Nanobody replacements against a UPF0033 domain

The surface this nanobody covers combines a helix with neighbouring strands, and offers hydrophobic side chains bordered by charged ones. It belongs to a UPF0033 domain-containing protein from Hyphomicrobiales. All structures and binding effects here are inferred by computation, not observed.

Target: MPVDADPGKPGSEQPDSDQPDSDLPRLLDLKGLKCPLPALHTRRALERATPGQRFEVVCTDPMAVIDIPHLVRQLGDIVESSERRAVELVFRIRKA

Starting binder: QVQLVESGGGLVQAGGSLRLSCAASGRTSSILYMGWFRQAPGKEREFVAAILMIGDGTYYADSVKGRFTISRDNAKNTVYLQMNSLKPEDTAVYYCAAAKIPYGPGYNESEYDYWGQGTQVTVSS

Numbering runs sequentially along each chain, without an antibody scheme. Every replacement is made in the binder, and each mutant is built from and compared with the baseline, the best design so far.

Does Y to K at position 103 leave the binder binding better or worse than the baseline?

Prediction: Worse. In CDR3, Y103 lies against the target's P69 and R73, whereas the lysine mutant cannot be placed reliably. Losing the flat ring and bringing a positive charge near arginine may both hurt.

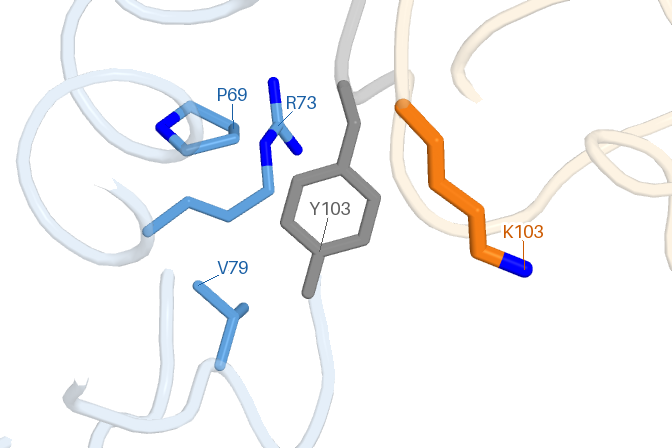
Y to K at position 103 near P69, R73 and V79, with the old side chain gray, the new one orange and target residues blue. The close-ups each come from a single predicted structure, whose polar contacts are dashed; a bond that most other predictions lack is treated as absent in the text.

In choosing designs to keep, should we expect weaker binding from T to D at position 28 with S to K at position 29?

Prediction: Yes, weaker than the baseline. Both original CDR1 residues make backbone hydrogen bonds with the target's R84. The mutant's pose is uncertain, and neither replacement can be blamed individually.

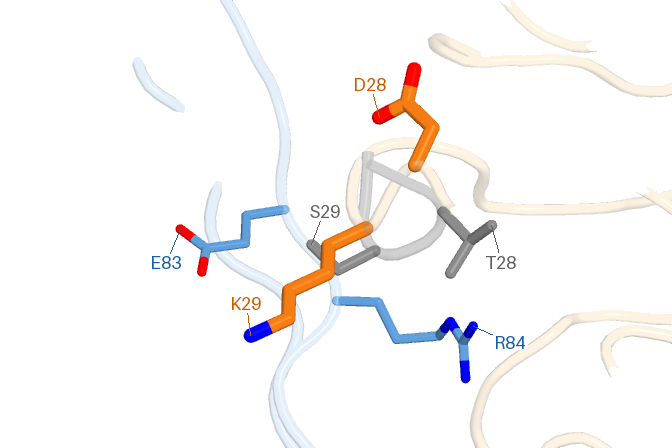
T to D at position 28 and S to K at position 29, with target E83 and R84.

Does S to R at position 29 improve or worsen binding?

Prediction: Neither; it looks neutral. Arginine keeps the backbone-to-backbone hydrogen bond with target R84 and adds a salt bridge to target E83. Exposed charge pairs often gain little over contact with water, which may be why the baseline stands.

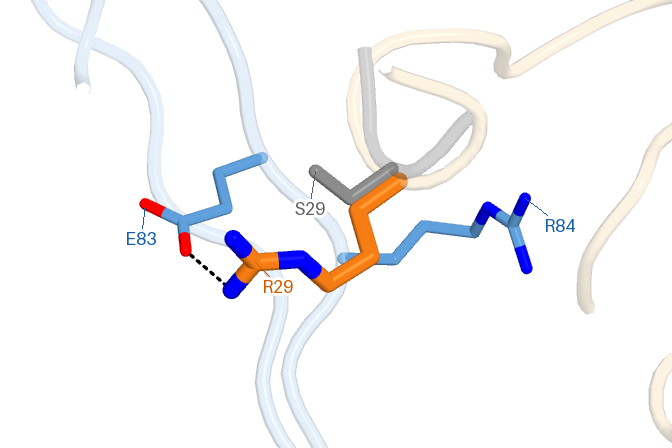
S to R at position 29 beside target E83 and R84, with the old binder laid onto the new pose.

Does the mutant with L to K at position 32 show enhanced affinity?

Prediction: No, greatly diminished. L32 of CDR1 nestles among the target's V65, S82, R84 and F91, while lysine yields no dependable pose. This largely hydrophobic site probably cannot accommodate a buried charge.

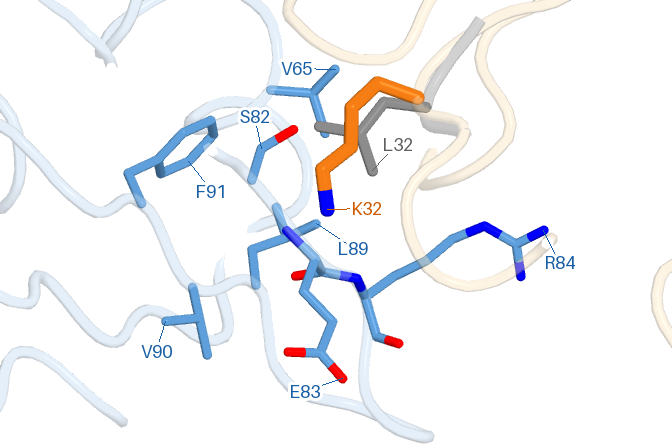
L to K at position 32, laid onto the earlier pose near target V65, S82, R84 and F91.

Is Y to S at position 103 tolerated without loss of affinity?

Prediction: No, affinity is lost, and the binding mode becomes unclear. Serine keeps a hydroxyl but is probably too small to cover the target's P69 and R73 as tyrosine does.

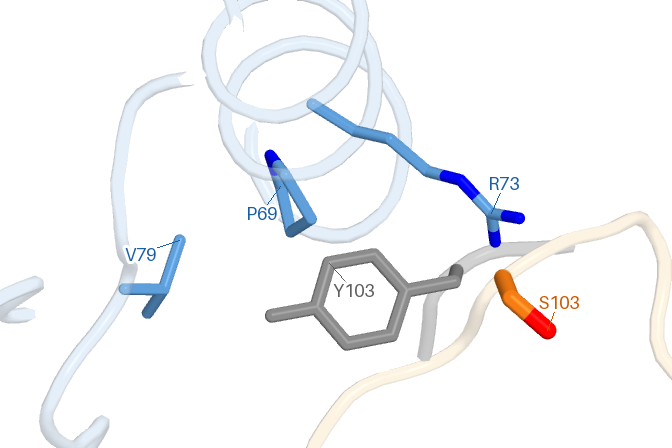
Y to S at position 103, with target P69, R73 and V79.

Is the mutant with T to E at position 28 and K to T at position 100 worth synthesizing for tighter binding?

Prediction: Probably not; binding looks unchanged. Position 28 keeps its backbone hydrogen bond to target R84, and position 100, in CDR3, keeps its own to target S82. Such bonds need no particular side chain. The binder's I54 and P102 lose contact with target V65, and its I101 with target P69, at no evident net cost.

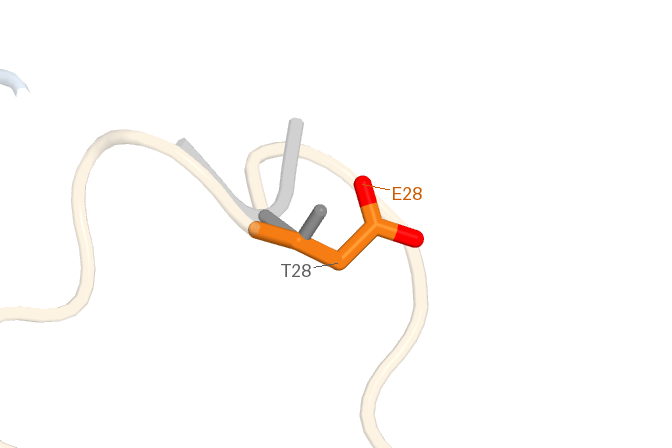
T to E at position 28, with no target residue close enough to draw.

Tell me whether I to F at position 54 makes binding better or worse.

Prediction: Much better. In CDR2, I54 touches the target's V65 and L89. Phenylalanine keeps both and also reaches P62, R84, V87 and E88, while the binder's L32 gains contact with L89. The larger ring appears to fill space that isoleucine leaves open. This mutant becomes the baseline.

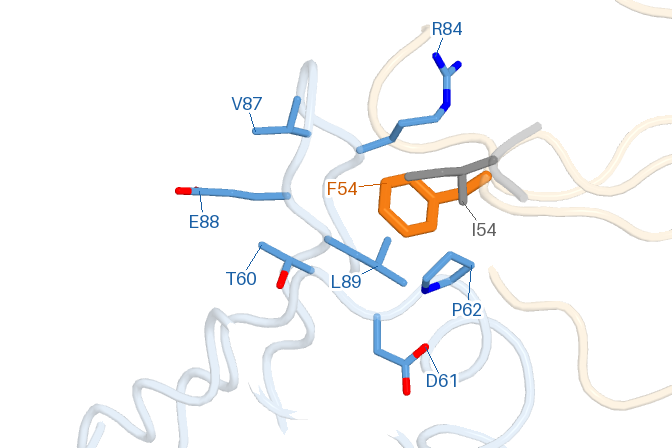
I to F at position 54, with target P62, R84, V87, E88 and L89.

Should we expect L to E at position 32 to weaken binding?

Prediction: Yes, severely. Leucine now contacts target L89 as well as V65, S82, R84 and F91, but glutamate gives no settled pose. Both charge signs fare badly, suggesting that hydrophobic fit matters more here than pairing with R84.

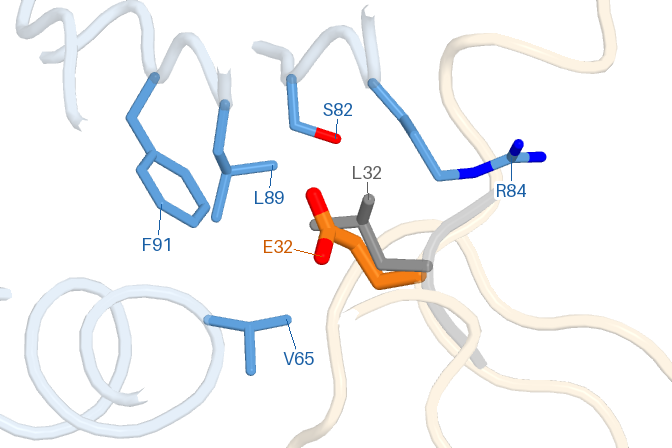
L to E at position 32, laid onto the earlier pose near target V65, R84, L89 and F91.

Does S to G at position 29 with S to D at position 30 improve or worsen binding?

Prediction: It worsens it greatly. S29 bonds to the backbone of target R84 and S30 only grazes target S82; the mutant has no trustworthy placement. Glycine may loosen CDR1, or aspartate may be repelled by target E83, but the effects are not separated.

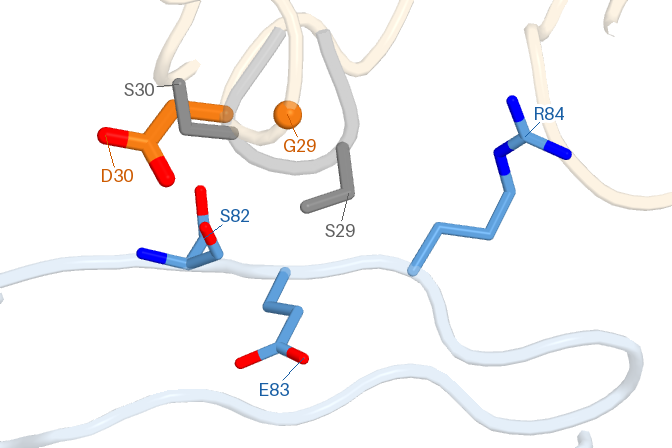
S to G at position 29 and S to D at position 30, with target S82, E83 and R84.

Does L to Y at position 32 enhance affinity over the baseline?

Prediction: No, it falls sharply, and the pose is doubtful. Tyrosine is uncharged, but is probably too bulky or polar for leucine's place among the target's V65, L89 and F91.

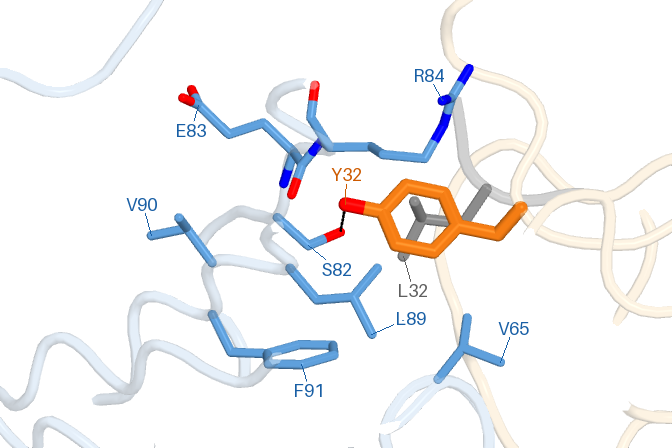
L to Y at position 32, with target V65, R84, L89 and F91.

Is Y to H at position 103 tolerated without loss of affinity?

Prediction: No, much affinity is lost. Histidine still touches target R73 and adds a hydrogen bond to it, but gives up P69. The binder's L32, L52 and F54 also lose contact with target L89, I66 and R84, respectively. The new bond apparently cannot repay the lost packing.

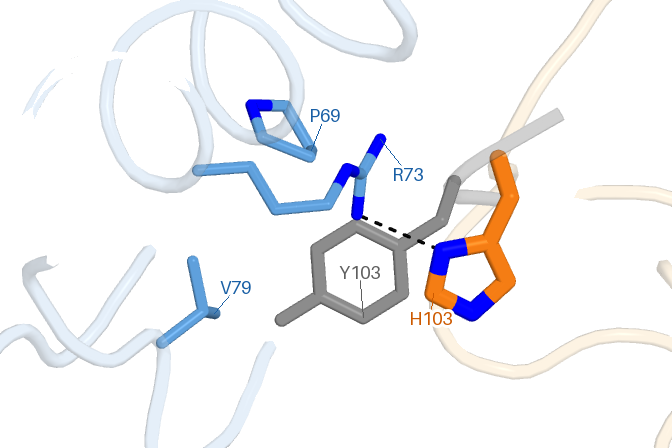
Y to H at position 103, with target P69, R73 and V79.

For tighter binding, is it worth making G to I at position 55 with Y to E at position 103?

Prediction: No, it probably binds far worse. G55 of CDR2 brushes target P62, and Y103 covers target P69 and R73; the mutant cannot be positioned with confidence. Losing tyrosine fits the earlier results, although crowding by isoleucine could contribute.

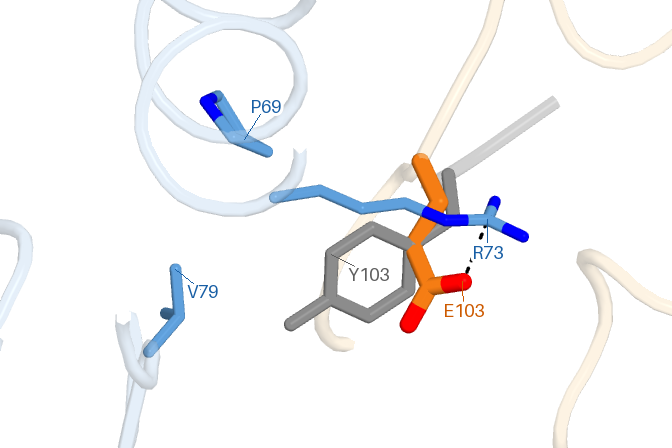
Y to E at position 103, with target P69, R73 and V79.

Does M to L at position 53 leave binding better or worse?

Prediction: Better. Both side chains rest against target R84 from CDR2, and the binder's L52 picks up contact with target V65, as in the starting design. The less flexible leucine may help seat the loop. This replacement joins F54 in the baseline.

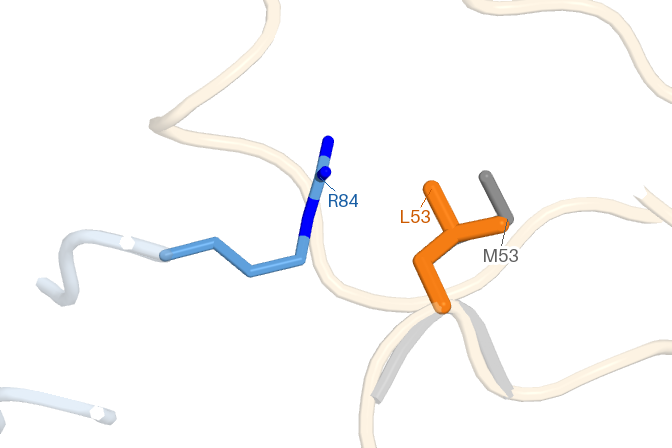
M to L at position 53, beside target R84.

Should we expect weaker binding from S to K at position 29 with I to G at position 31?

Prediction: Yes, far weaker. Both original residues make backbone hydrogen bonds with target R84, and the mutant's pose is unresolved. Since arginine is tolerated at 29, a loop loosened by glycine is plausible, but lysine is never tested there alone.

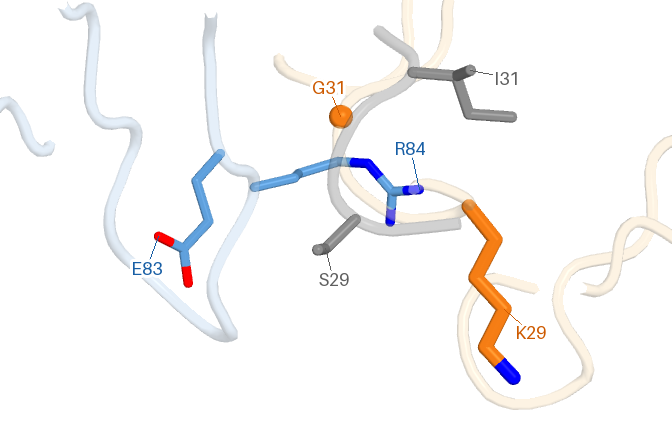
S to K at position 29 and I to G at position 31, laid onto the earlier pose near target E83 and R84.

Does G to N at position 55 with K to Y at position 100 improve or worsen binding?

Prediction: It worsens it markedly, leaving no convincing pose. In the baseline, G55 and K100 only skim the target's P62 and S82, respectively. These faint contacts do not explain the loss, though CDR2 may need glycine's backbone freedom.

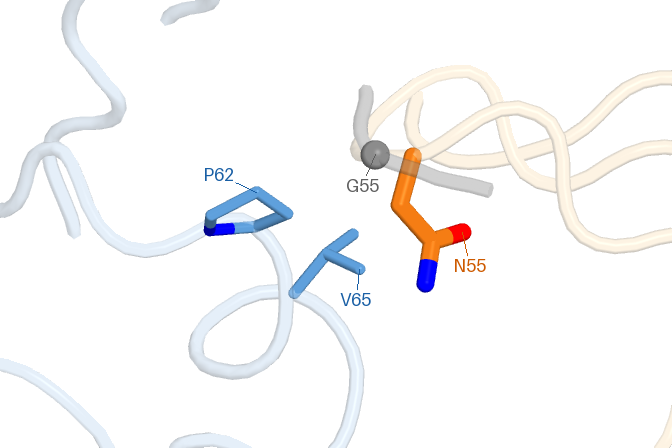
G to N at position 55, laid onto the earlier pose near target P62 and V65.

Does Y to L at position 33 with Y to R at position 107 enhance affinity?

Prediction: Yes, it is enhanced, and both replacements enter the baseline. Neither position 33 in CDR1 nor 107 in CDR3 touches the target consistently, before or after. Contacts therefore do not explain the gain, and neither replacement can be credited alone.

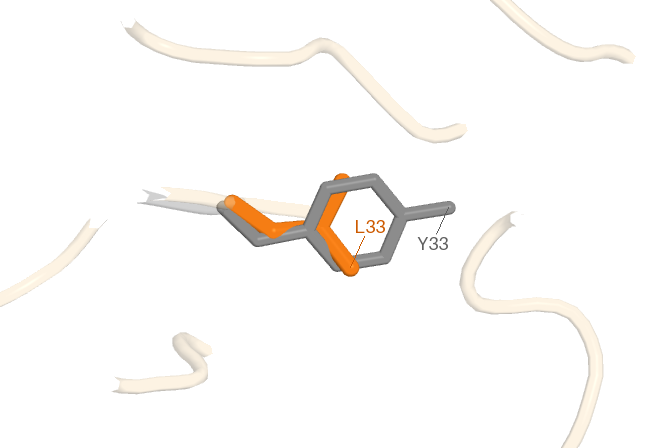
Y to L at position 33, with no target residue close enough to draw.

This last mutant is the best overall. It carries L33, L53, F54 and R107, has a confidently modelled interface, and is predicted to bind far better than the starting binder.

Final binder: QVQLVESGGGLVQAGGSLRLSCAASGRTSSILLMGWFRQAPGKEREFVAAILLFGDGTYYADSVKGRFTISRDNAKNTVYLQMNSLKPEDTAVYYCAAAKIPYGPGRNESEYDYWGQGTQVTVSS

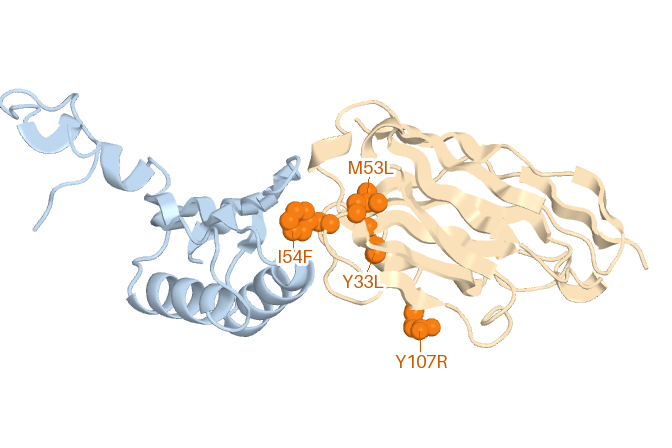
The final complex, with the target pale blue, the binder pale orange and side chains that differ from the start as orange spheres.

The predictions favor close hydrophobic packing on this target. The binder's L32 suits the site around target V65, L89 and F91, while F54 extends coverage to P62 and V87. Leucines at binder positions 52 and 53 meet target V65 and I66, and R84, respectively. In CDR3, I101 contacts target P69 and V79, and tyrosine is the preferred residue tried at 103, spanning P69 and R73. Binder positions 28, 29 and 31 hold target R84 through backbone hydrogen bonds, with some side-chain freedom at 28 and 29.

The predictions argue against charge or a bulky polar ring at 32, and against trading Y103 for a smaller or charged residue. Adding glycine to CDR1 or removing G55 also looks risky, though these changes occur only in double mutants. An extra salt bridge or hydrogen bond is not, by itself, expected to tighten binding, especially when it comes at the expense of packing.